# Designing a minibinder for a bacterial acyl-CoA thioesterase

An exposed strand edge poses a mixed chemical problem: its backbone offers hydrogen bonds in a fixed geometry, while its side chains range from greasy to charged. The site on this target, an acyl-CoA thioesterase from an unclassified bacterium, combines such an edge with a helix and several loops.

Target sequence: MISYTFSTKVFYKDIDKMGIVYYSRYLEFFEQARTETLNNINLKIKNLEILGFYLPVIKVECTYLKSVRLEDIINIKCRIFSIPKSKLRFDYDVYKNDEKVKVASGFTEHAFLNIKKNKPVKPPTSLLNKIKAYF

Starting binder, 66 residues: MEKLKIEEGDIVTISYEAFYGPPDDDDPDGWNFRYVLLVVDVNGTERVFRFDEELTPIQAMDLVIQ

Computed backbone of the complex, before any changes:
């Protein structure tokens, strides 16, 4: 299993008129967390693009449990539970108060896409080998 | 498409998915994606929004949620 926790503080830019984190901001928090998760295993997205592949999001779910407000520090625990066969899945759990209060959860699924042909492909062997090291 | 006017705490879950459709006549090797956003509120009411164009999940949410 691969796991990494990304932490950030909530600022005014994250807040709606009701004083809570806007729904779509959680998807940006997911993106930051998965990017850092991949960096932590030496799997930089820019290197995949050099090899001719990218990872578009093809499915997202987010479940909203509790509101988050200005200056809250949130922790986004990002995990990869399985070696990808056709899709790469990230699971997210969002906490506040030093991981004591769960505020949201969700996942993203990503296709492996050949940039030139703009069509789905199987995961590159180099990516699989890096992920397999943690299983 | 009419936008949802959503108050704080009204949404419980969002789900966004790209579905594959038949190849287009103009691109026989291509993949046709259909994009669907599902929003579930606190009453369990499901609302489905379908898009003809490629959108990121954030773009899709911003089009239908205020």
């Amino acid at each position: 299993m691969i796991s990494y926790t990304f932490s950030t503080k909530v600022f005014y830019k994250d807040i709606d008129k009701m004083g809570i984190v806007y729904y779509s901001r959680y998807l940006e928090f997911f993106e930051q967390a998965r990017t850092e998760t991949l960096n932590n295993i030496n799997l930089k997205i820019k290197n995949l693009e050099i090899l001719g592949f990218y990872l578009p999001v093809i499915k997202v779910e987010c479940t909203y449990l509790k509101s988050v407000r200005l200056e809250d520090i949130i922790n986004i625990k990002c995990r990869i539970f399985s070696i990808p066969k056709s899709k790469l899945r990230f699971d997210y759990d969002v906490y506040k108060n030093d991981e004591k209060v769960k505020v949201a959860s969700g996942f993203t699924e990503h296709a492996f896409l050949n940039i030139k042909k703009n069509k789905p492909v199987k995961p590159p062997t180099s990516l699989l080998n890096k992920i397999k090291a943690y299983f | 498409m009419e936008k949802l006017k959503i108050e704080e705490g009204d949404i419980v879950t969002i789900s966004y998915e790209a579905f594959y459709g038949p190849p287009d006549d103009d691109d026989p090797d291509g993949w046709n994606f259909r994009y669907v956003l599902l929003v579930v509120d606190v009453n369990g009411t499901e609302r489905v929004f379908r898009f003809d164009e490629e959108l990121t999940p954030i773009q899709a949410m911003d089009l239908v949620i205020q």

In the starting model, binder strand residues V12, I14, Y16 and A18 pair through the backbone with target Y64, C62, V60 and I58. A binder helix lies against target Y23, S24, L27 and E28. All structures and outcomes here come from computation, not from experiment.

Each trial edits the template, meaning the best binder so far, and is compared with it. Edits are carried forward only when they produce a new template.

## Trial 1

Q: What does E7->D + A18->F do?

A: The design ranks worse. Shortening binder loop residue E7 removes its faint contact with target Y23. On the strand, F18 keeps alanine's backbone hydrogen bond and packing with target I58, so the large ring finds no new partner. Either edit could be responsible.

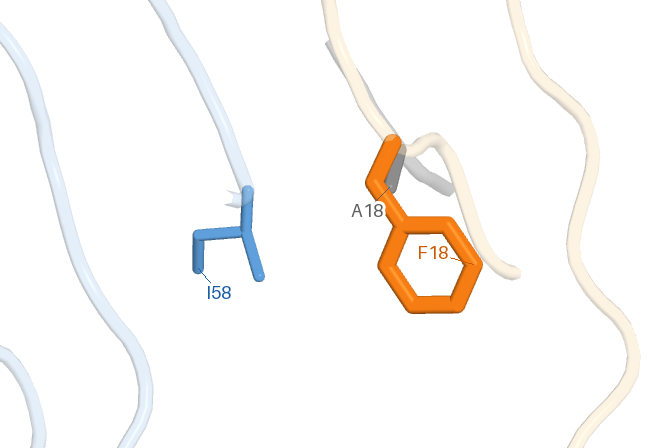
A18->F beside target I58, with the old side chain gray, the new one orange and the target blue. These views use one predicted model apiece and draw its polar contacts as dashes; the text counts only contacts that most of the models share.

## Trial 2

Q: How does I58->L + D62->S fare in the binder helix?

A: It ranks worse. Leucine still meets target S24 and E28 but loses L27, and serine gives up aspartate's light touch on target Y22 and S24. Moving the side-chain branch may spoil a hydrophobic fit, though the two edits cannot be separated.

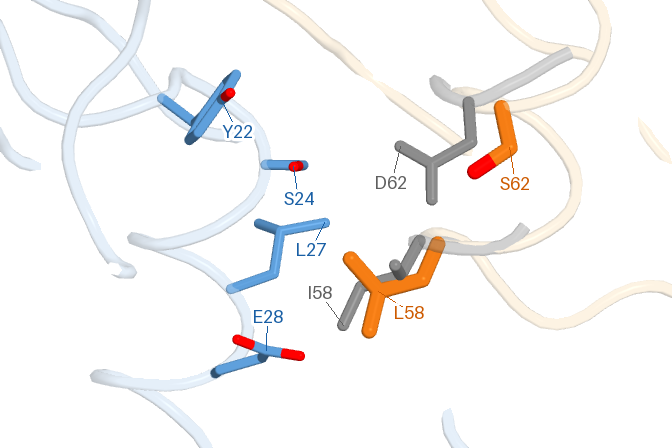
I58->L + D62->S with target Y22, S24, L27 and E28.

## Trial 3

Q: What comes of I14->M on the binder strand?

A: The ranking is about the same. Methionine keeps the backbone bond to target C62 and the contact with Y64, while trading packing against C62 for Y23. Binder T13 loses its hydrogen bond to target T63. The gains and losses may roughly cancel.

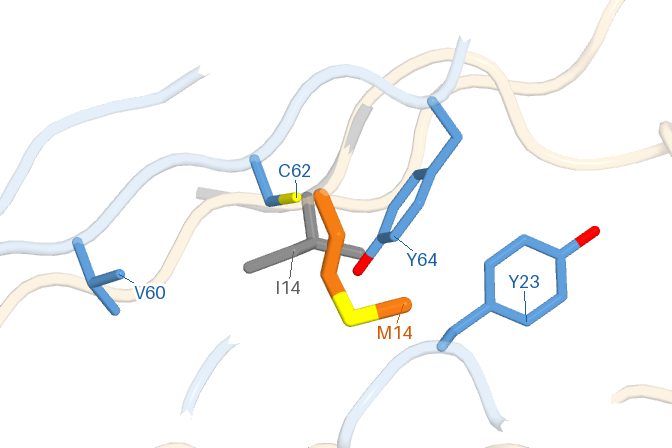
I14->M among target Y23, V60, C62 and Y64.

## Trial 4

Q: What happens with W31->E + Q66->A?

A: This design ranks far better and becomes the template. In its loop, glutamate lies against target K119 and P120 as tryptophan did. At the binder's end, alanine grazes target Y22 as glutamine did.

The contacts change elsewhere. Binder I11 moves from target Y23 to L65 and binder V12 settles against target Y64, while binder E8 leaves target I20 and binder G9 loses its backbone bond to target Y23. This rearranged loop may fit better, but the trial alone cannot credit either edit.

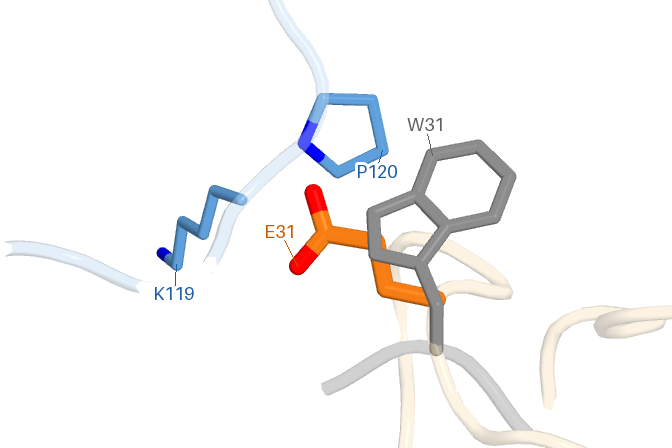
W31->E next to target K119 and P120.

## Trial 5

Q: Where does E8->D + I11->M leave the design?

A: It ranks about level with the template. Aspartate keeps the hydrogen bond to target S67 and the salt bridge to R69, although it no longer nestles against S67. Methionine takes over the contact with target L65. Each loop position retains its chemical character, which probably explains the tolerance.

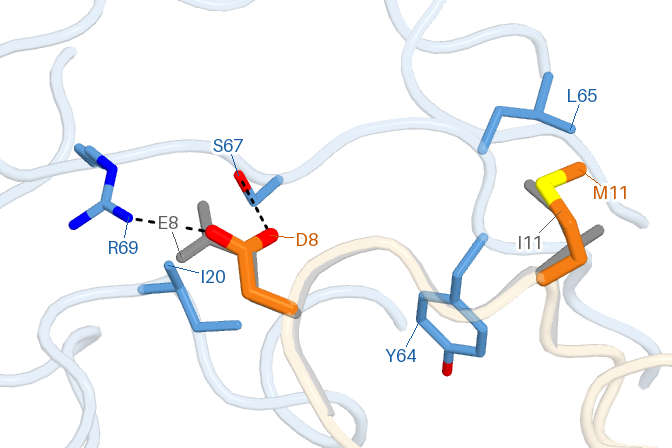
E8->D + I11->M with target I20, Y64, L65, S67 and R69.

## Trial 6

Q: What is the effect of S15->R on the binder strand?

A: The ranking hardly moves. Arginine rests against target E61 as serine did, without forming the salt bridge that their opposite charges might suggest. Binder I14 and Y16 gain contacts with target C62 and K59, respectively, while binder E17 loses its salt bridge to that lysine.

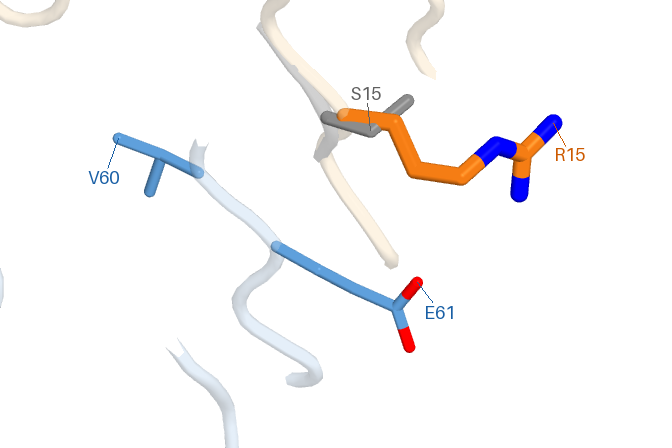
S15->R near target V60 and E61.

## Trial 7

Q: How does the loop edit E31->W turn out?

A: It ranks better, giving a new template. Glutamate met target K119 and P120, whereas tryptophan reaches target I58, A111, L113, N118 and P120. Its broad ring plausibly covers this largely nonpolar patch better than a charged side chain can. The gain comes despite losing the salt bridge from binder E17 to target K59. With tryptophan restored, Q66->A is the only difference from the start carried forward here.

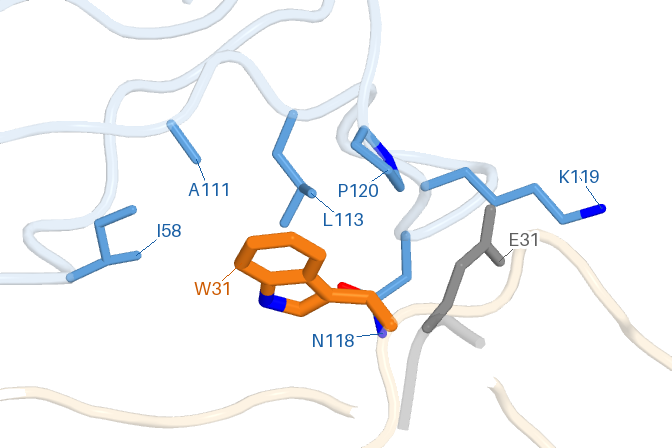
E31->W amid target I58, A111, L113, N118, K119 and P120.

## Trial 8

Q: What follows from P57->S in the binder helix?

A: The result ranks far worse. Proline sat against target V57 and V60, while serine only brushes L27 and V60. Binder W31 also loses target N118, and binder I65 its packing with target Y22. A small polar side chain is probably a poor substitute for proline's nonpolar ring beside these valines.

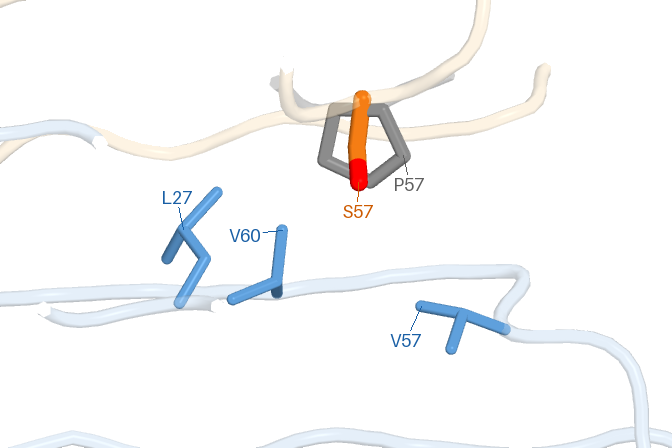
P57->S with target L27, V57 and V60.

## Trial 9

Q: How does the helix edit D62->N compare?

A: It ranks far worse. Asparagine removes a negative charge but keeps the hydrogen bond to target S24, so the local contact does not explain the drop. Farther away, binder E8 lets go of target S67, and binder I11 moves from target L65 to Y23 and Y64. That loop rearrangement may contribute.

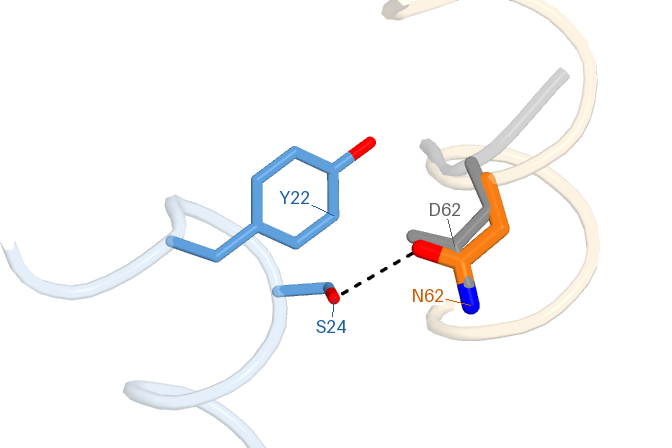
D62->N beside target Y22 and S24.

## Trial 10

Q: What does S15->R do now that the template carries W31?

A: The rank is essentially unchanged. Arginine and serine both lie against target E61, and no other contacts change. This strand position appears to have room for a long side chain without profiting from it.

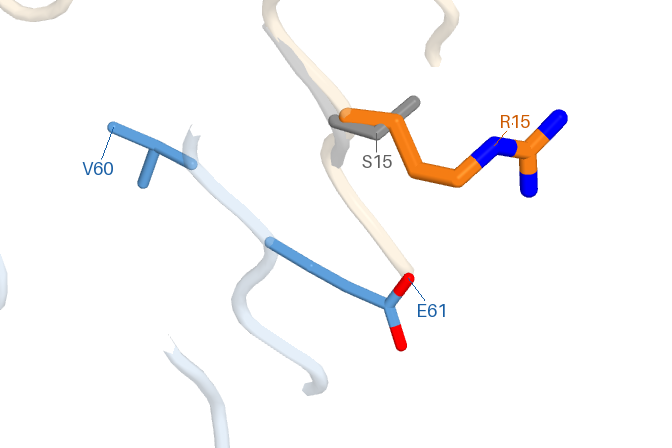
S15->R alongside target V60 and E61.

## Trial 11

Q: What is the outcome of I6->M in the binder's opening loop?

A: The design ranks far worse. Isoleucine leaned on target Y23, but methionine finds no lasting partner. That tyrosine instead bonds to the backbone of binder G9, D10 and I11, and the binder loses packing at target S67, L65 and Y64. The branched isoleucine may help hold the loop in place in a way that flexible methionine does not.

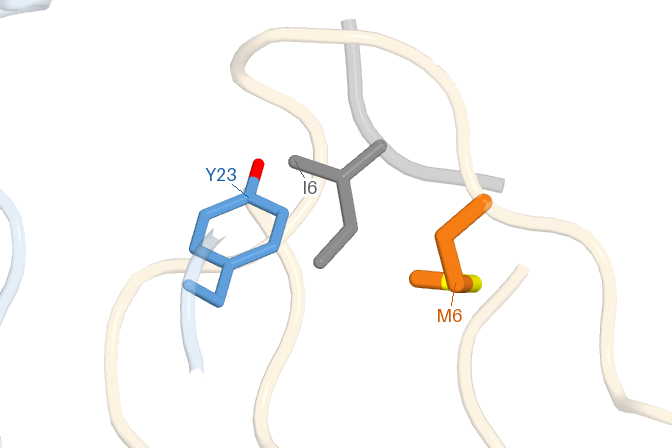
I6->M with target Y23.

## Trial 12

Q: How does D10->E + A66->D fare?

A: Together they rank far worse. Binder position 10 exchanges a glancing contact with target Y64 for a backbone bond to Y23, while binder position 66 still only skims target Y22. Binder E8 loses its salt bridge to target R69, and binder I11 shifts from target L65 to Y23. The altered loop is a plausible cause, but neither edit is isolated.

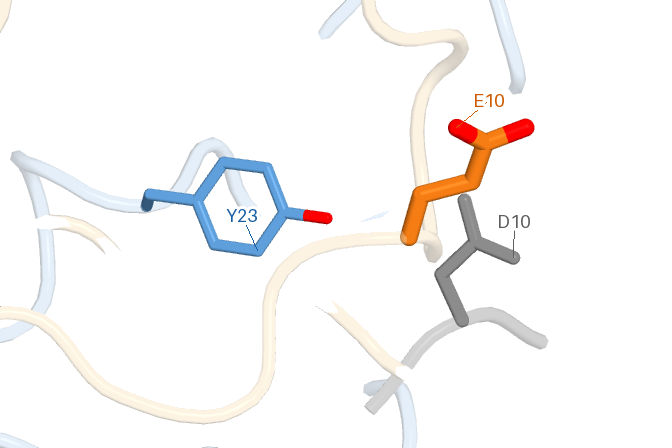
D10->E near target Y23, with the old binder laid onto the new pose.

## Trial 13

Q: What happens with the combination S15->R + D62->N?

A: It ranks about even with the template. Arginine keeps the contact with target E61, asparagine keeps the bond to target S24, and binder I14 gains packing with target C62. The loop contacts lost with D62->N alone survive here. Arginine seems to offset that edit, though the contacts do not show how, so a charge at binder position 62 is not always required.

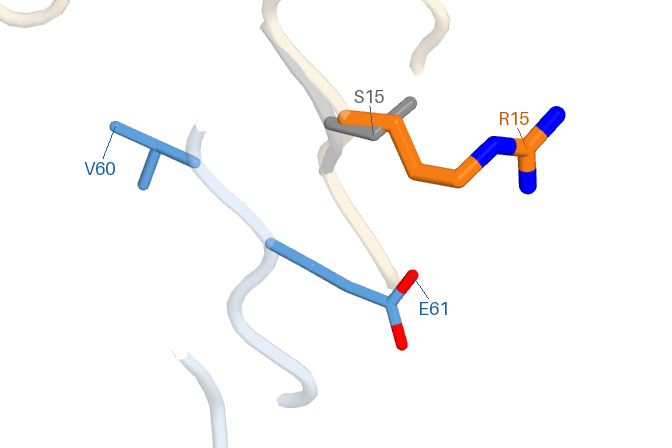
S15->R by target V60 and E61.

## Trial 14

Q: What does M1->Q do at the start of the binder chain?

A: The ranking stays much the same. Neither residue makes a sustained contact with the target, which probably leaves this position free to vary. Binder W31 loses its contact with target N118 at no evident cost.

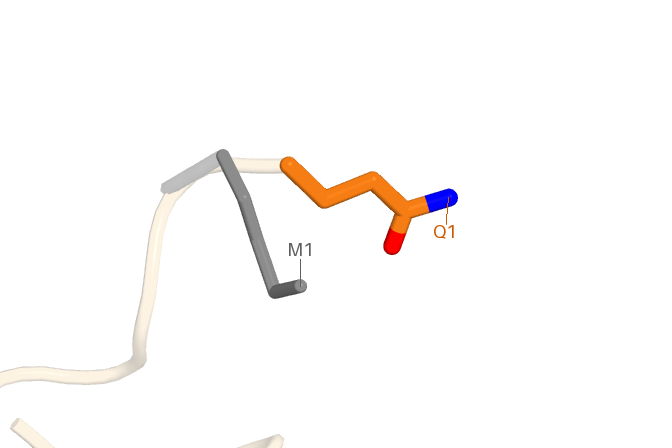
M1->Q, with no target residue close enough to be drawn.

## Trial 15

Q: Where does the strand edit Y16->E place the design?

A: It ranks far worse. Tyrosine covered target I58 and V60 and paired with the V60 backbone. Glutamate still touches target I58 but now bonds to that residue's backbone, and the binder shifts position. Binder E8 also loses its links to target S67 and R69. A carboxylate probably suits this hydrophobic stretch poorly enough to disturb the strand pairing.

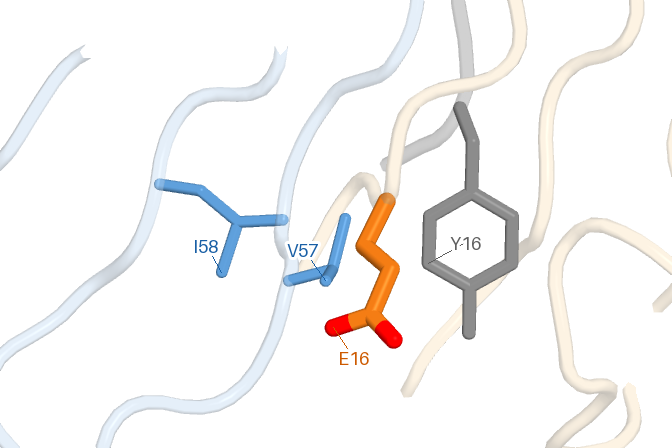
Y16->E with target V57 and I58, the old binder overlaid on the new pose.

## Trial 16

Q: What comes of M61->F in the binder helix?

A: There is little change in rank. Phenylalanine keeps methionine's contacts with target S24 and L27 but loses Y23. The binder strand gains a hydrogen bond to target E61 and a salt bridge to target K59, while losses include the backbone bond from binder I65 to target Y22. Either large nonpolar side chain seems acceptable here.

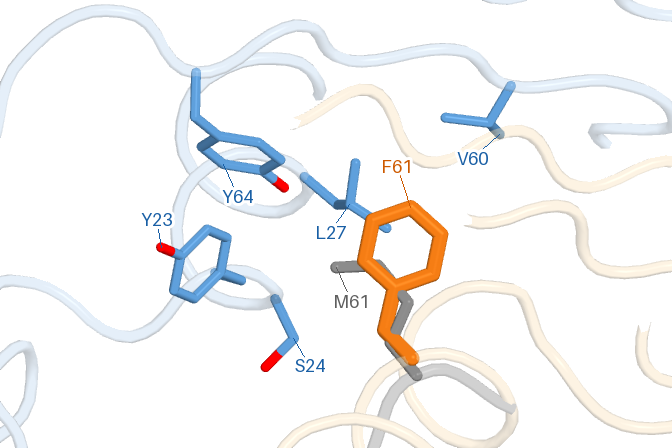
M61->F among target Y23, S24, L27, V60 and Y64.

## Trial 17

Q: How does T13->R on the binder strand turn out?

A: This variant ranks far worse. Threonine touched target E61 and hydrogen bonded to T63, whereas arginine merely lies against T63. The binder's opening loop also turns toward target Y23 and away from S67 and L65. Since the T63 bond was lost without penalty in trial 3, the wider rearrangement may matter more than that bond alone.

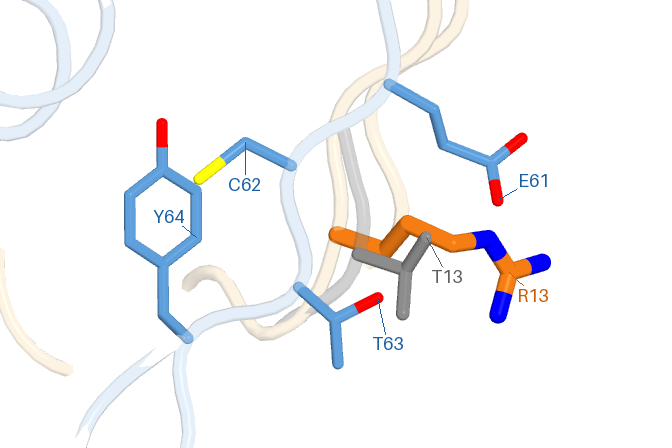
T13->R with target E61, C62, T63 and Y64.

## Trial 18

Q: What is the effect of E17->L on the same strand?

A: Leucine ranks far worse. Glutamate lay along target K59, and its replacement holds no consistent contact. Binder Y16 also loses packing with target V60, as does binder W31 with target A111. An acidic side chain probably suits the lysine's neighborhood, even though the template has no salt bridge there.

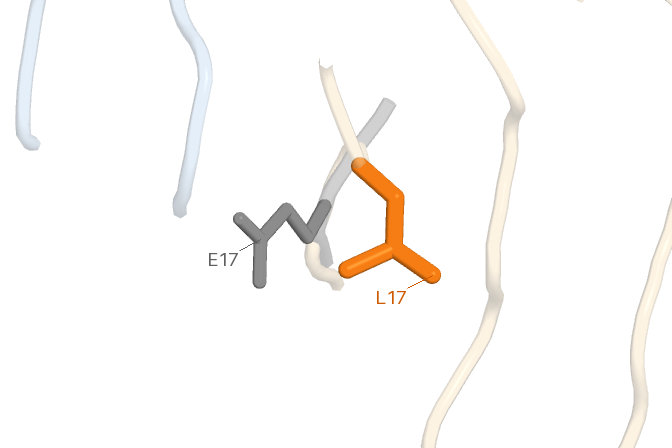
E17->L, with the old binder laid onto the new pose and no target residue near enough to be drawn.

## Trial 19

Q: What does I58->T do in the binder helix?

A: The design ranks far worse. Isoleucine fitted against target S24, L27 and E28, which threonine only grazes. Binder I6 also leaves target Y23, and binder E8 leaves target S67. Threonine is similarly branched but smaller and more polar, suggesting that this spot needs nonpolar bulk.

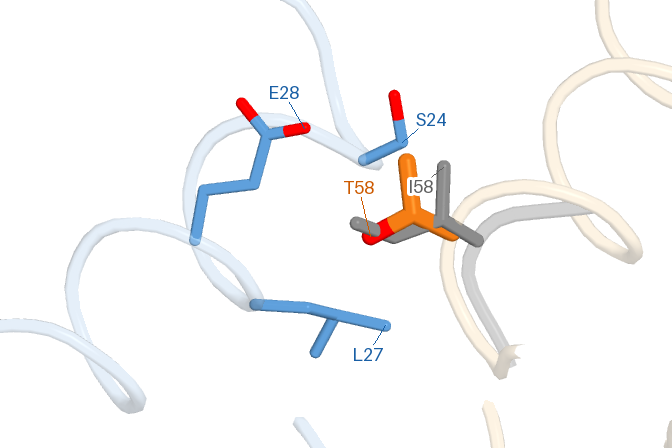
I58->T facing target S24, L27 and E28.

## The resulting design and what the target wants

The best design overall comes from trial 7: MEKLKIEEGDIVTISYEAFYGPPDDDDPDGWNFRYVLLVVDVNGTERVFRFDEELTPIQAMDLVIA

It ranks far better than the start, and its interface is predicted with confidence. Because binder position 31 returns to tryptophan, this comparison isolates Q66->A. Alanine scarcely meets target Y22, so its own contacts do not explain the gain. It may act indirectly, through how the binder's opening loop and W31 settle in the model.

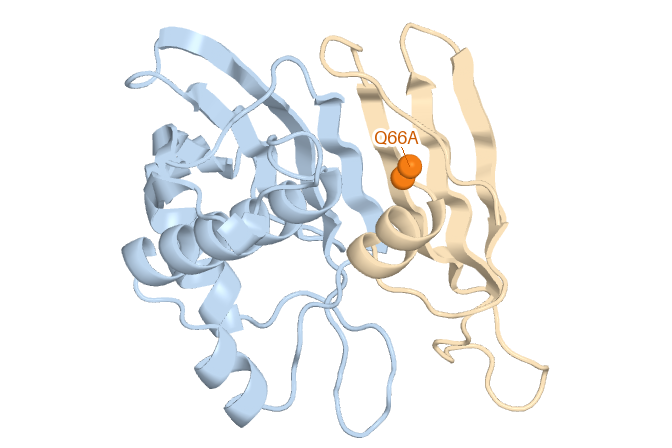
The whole final complex, with the target pale blue, the binder pale orange and the Q66->A side chain as orange spheres.

The predictions favor a binder strand whose positions 12, 14, 16 and 18 pair with the backbone of target Y64, C62, V60 and I58. Along that binder strand, they prefer threonine to arginine at 13, tyrosine to glutamate at 16, and glutamate to leucine at 17. Isoleucine or methionine serves at 14, and serine or arginine at 15.

They also favor nonpolar cover around the strand: binder W31 on the patch around target L113 and P120, binder P57 against target V57 and V60, and binder I58 with methionine or phenylalanine at 61 against the target helix. In the binder's opening loop, the preferred arrangement puts I6 on target Y23, an acidic residue at 8 by target S67 and R69, and a hydrophobic residue at 11 on target L65. Alanine is preferred to glutamine at binder position 66.

The edits to avoid, for predicted binding, include small polar residues at binder positions 57 and 58, methionine at 6, and D62->N on its own. Several poorly ranked designs disturb the opening loop from far along the chain, so even a conservative edit is best judged across the whole interface.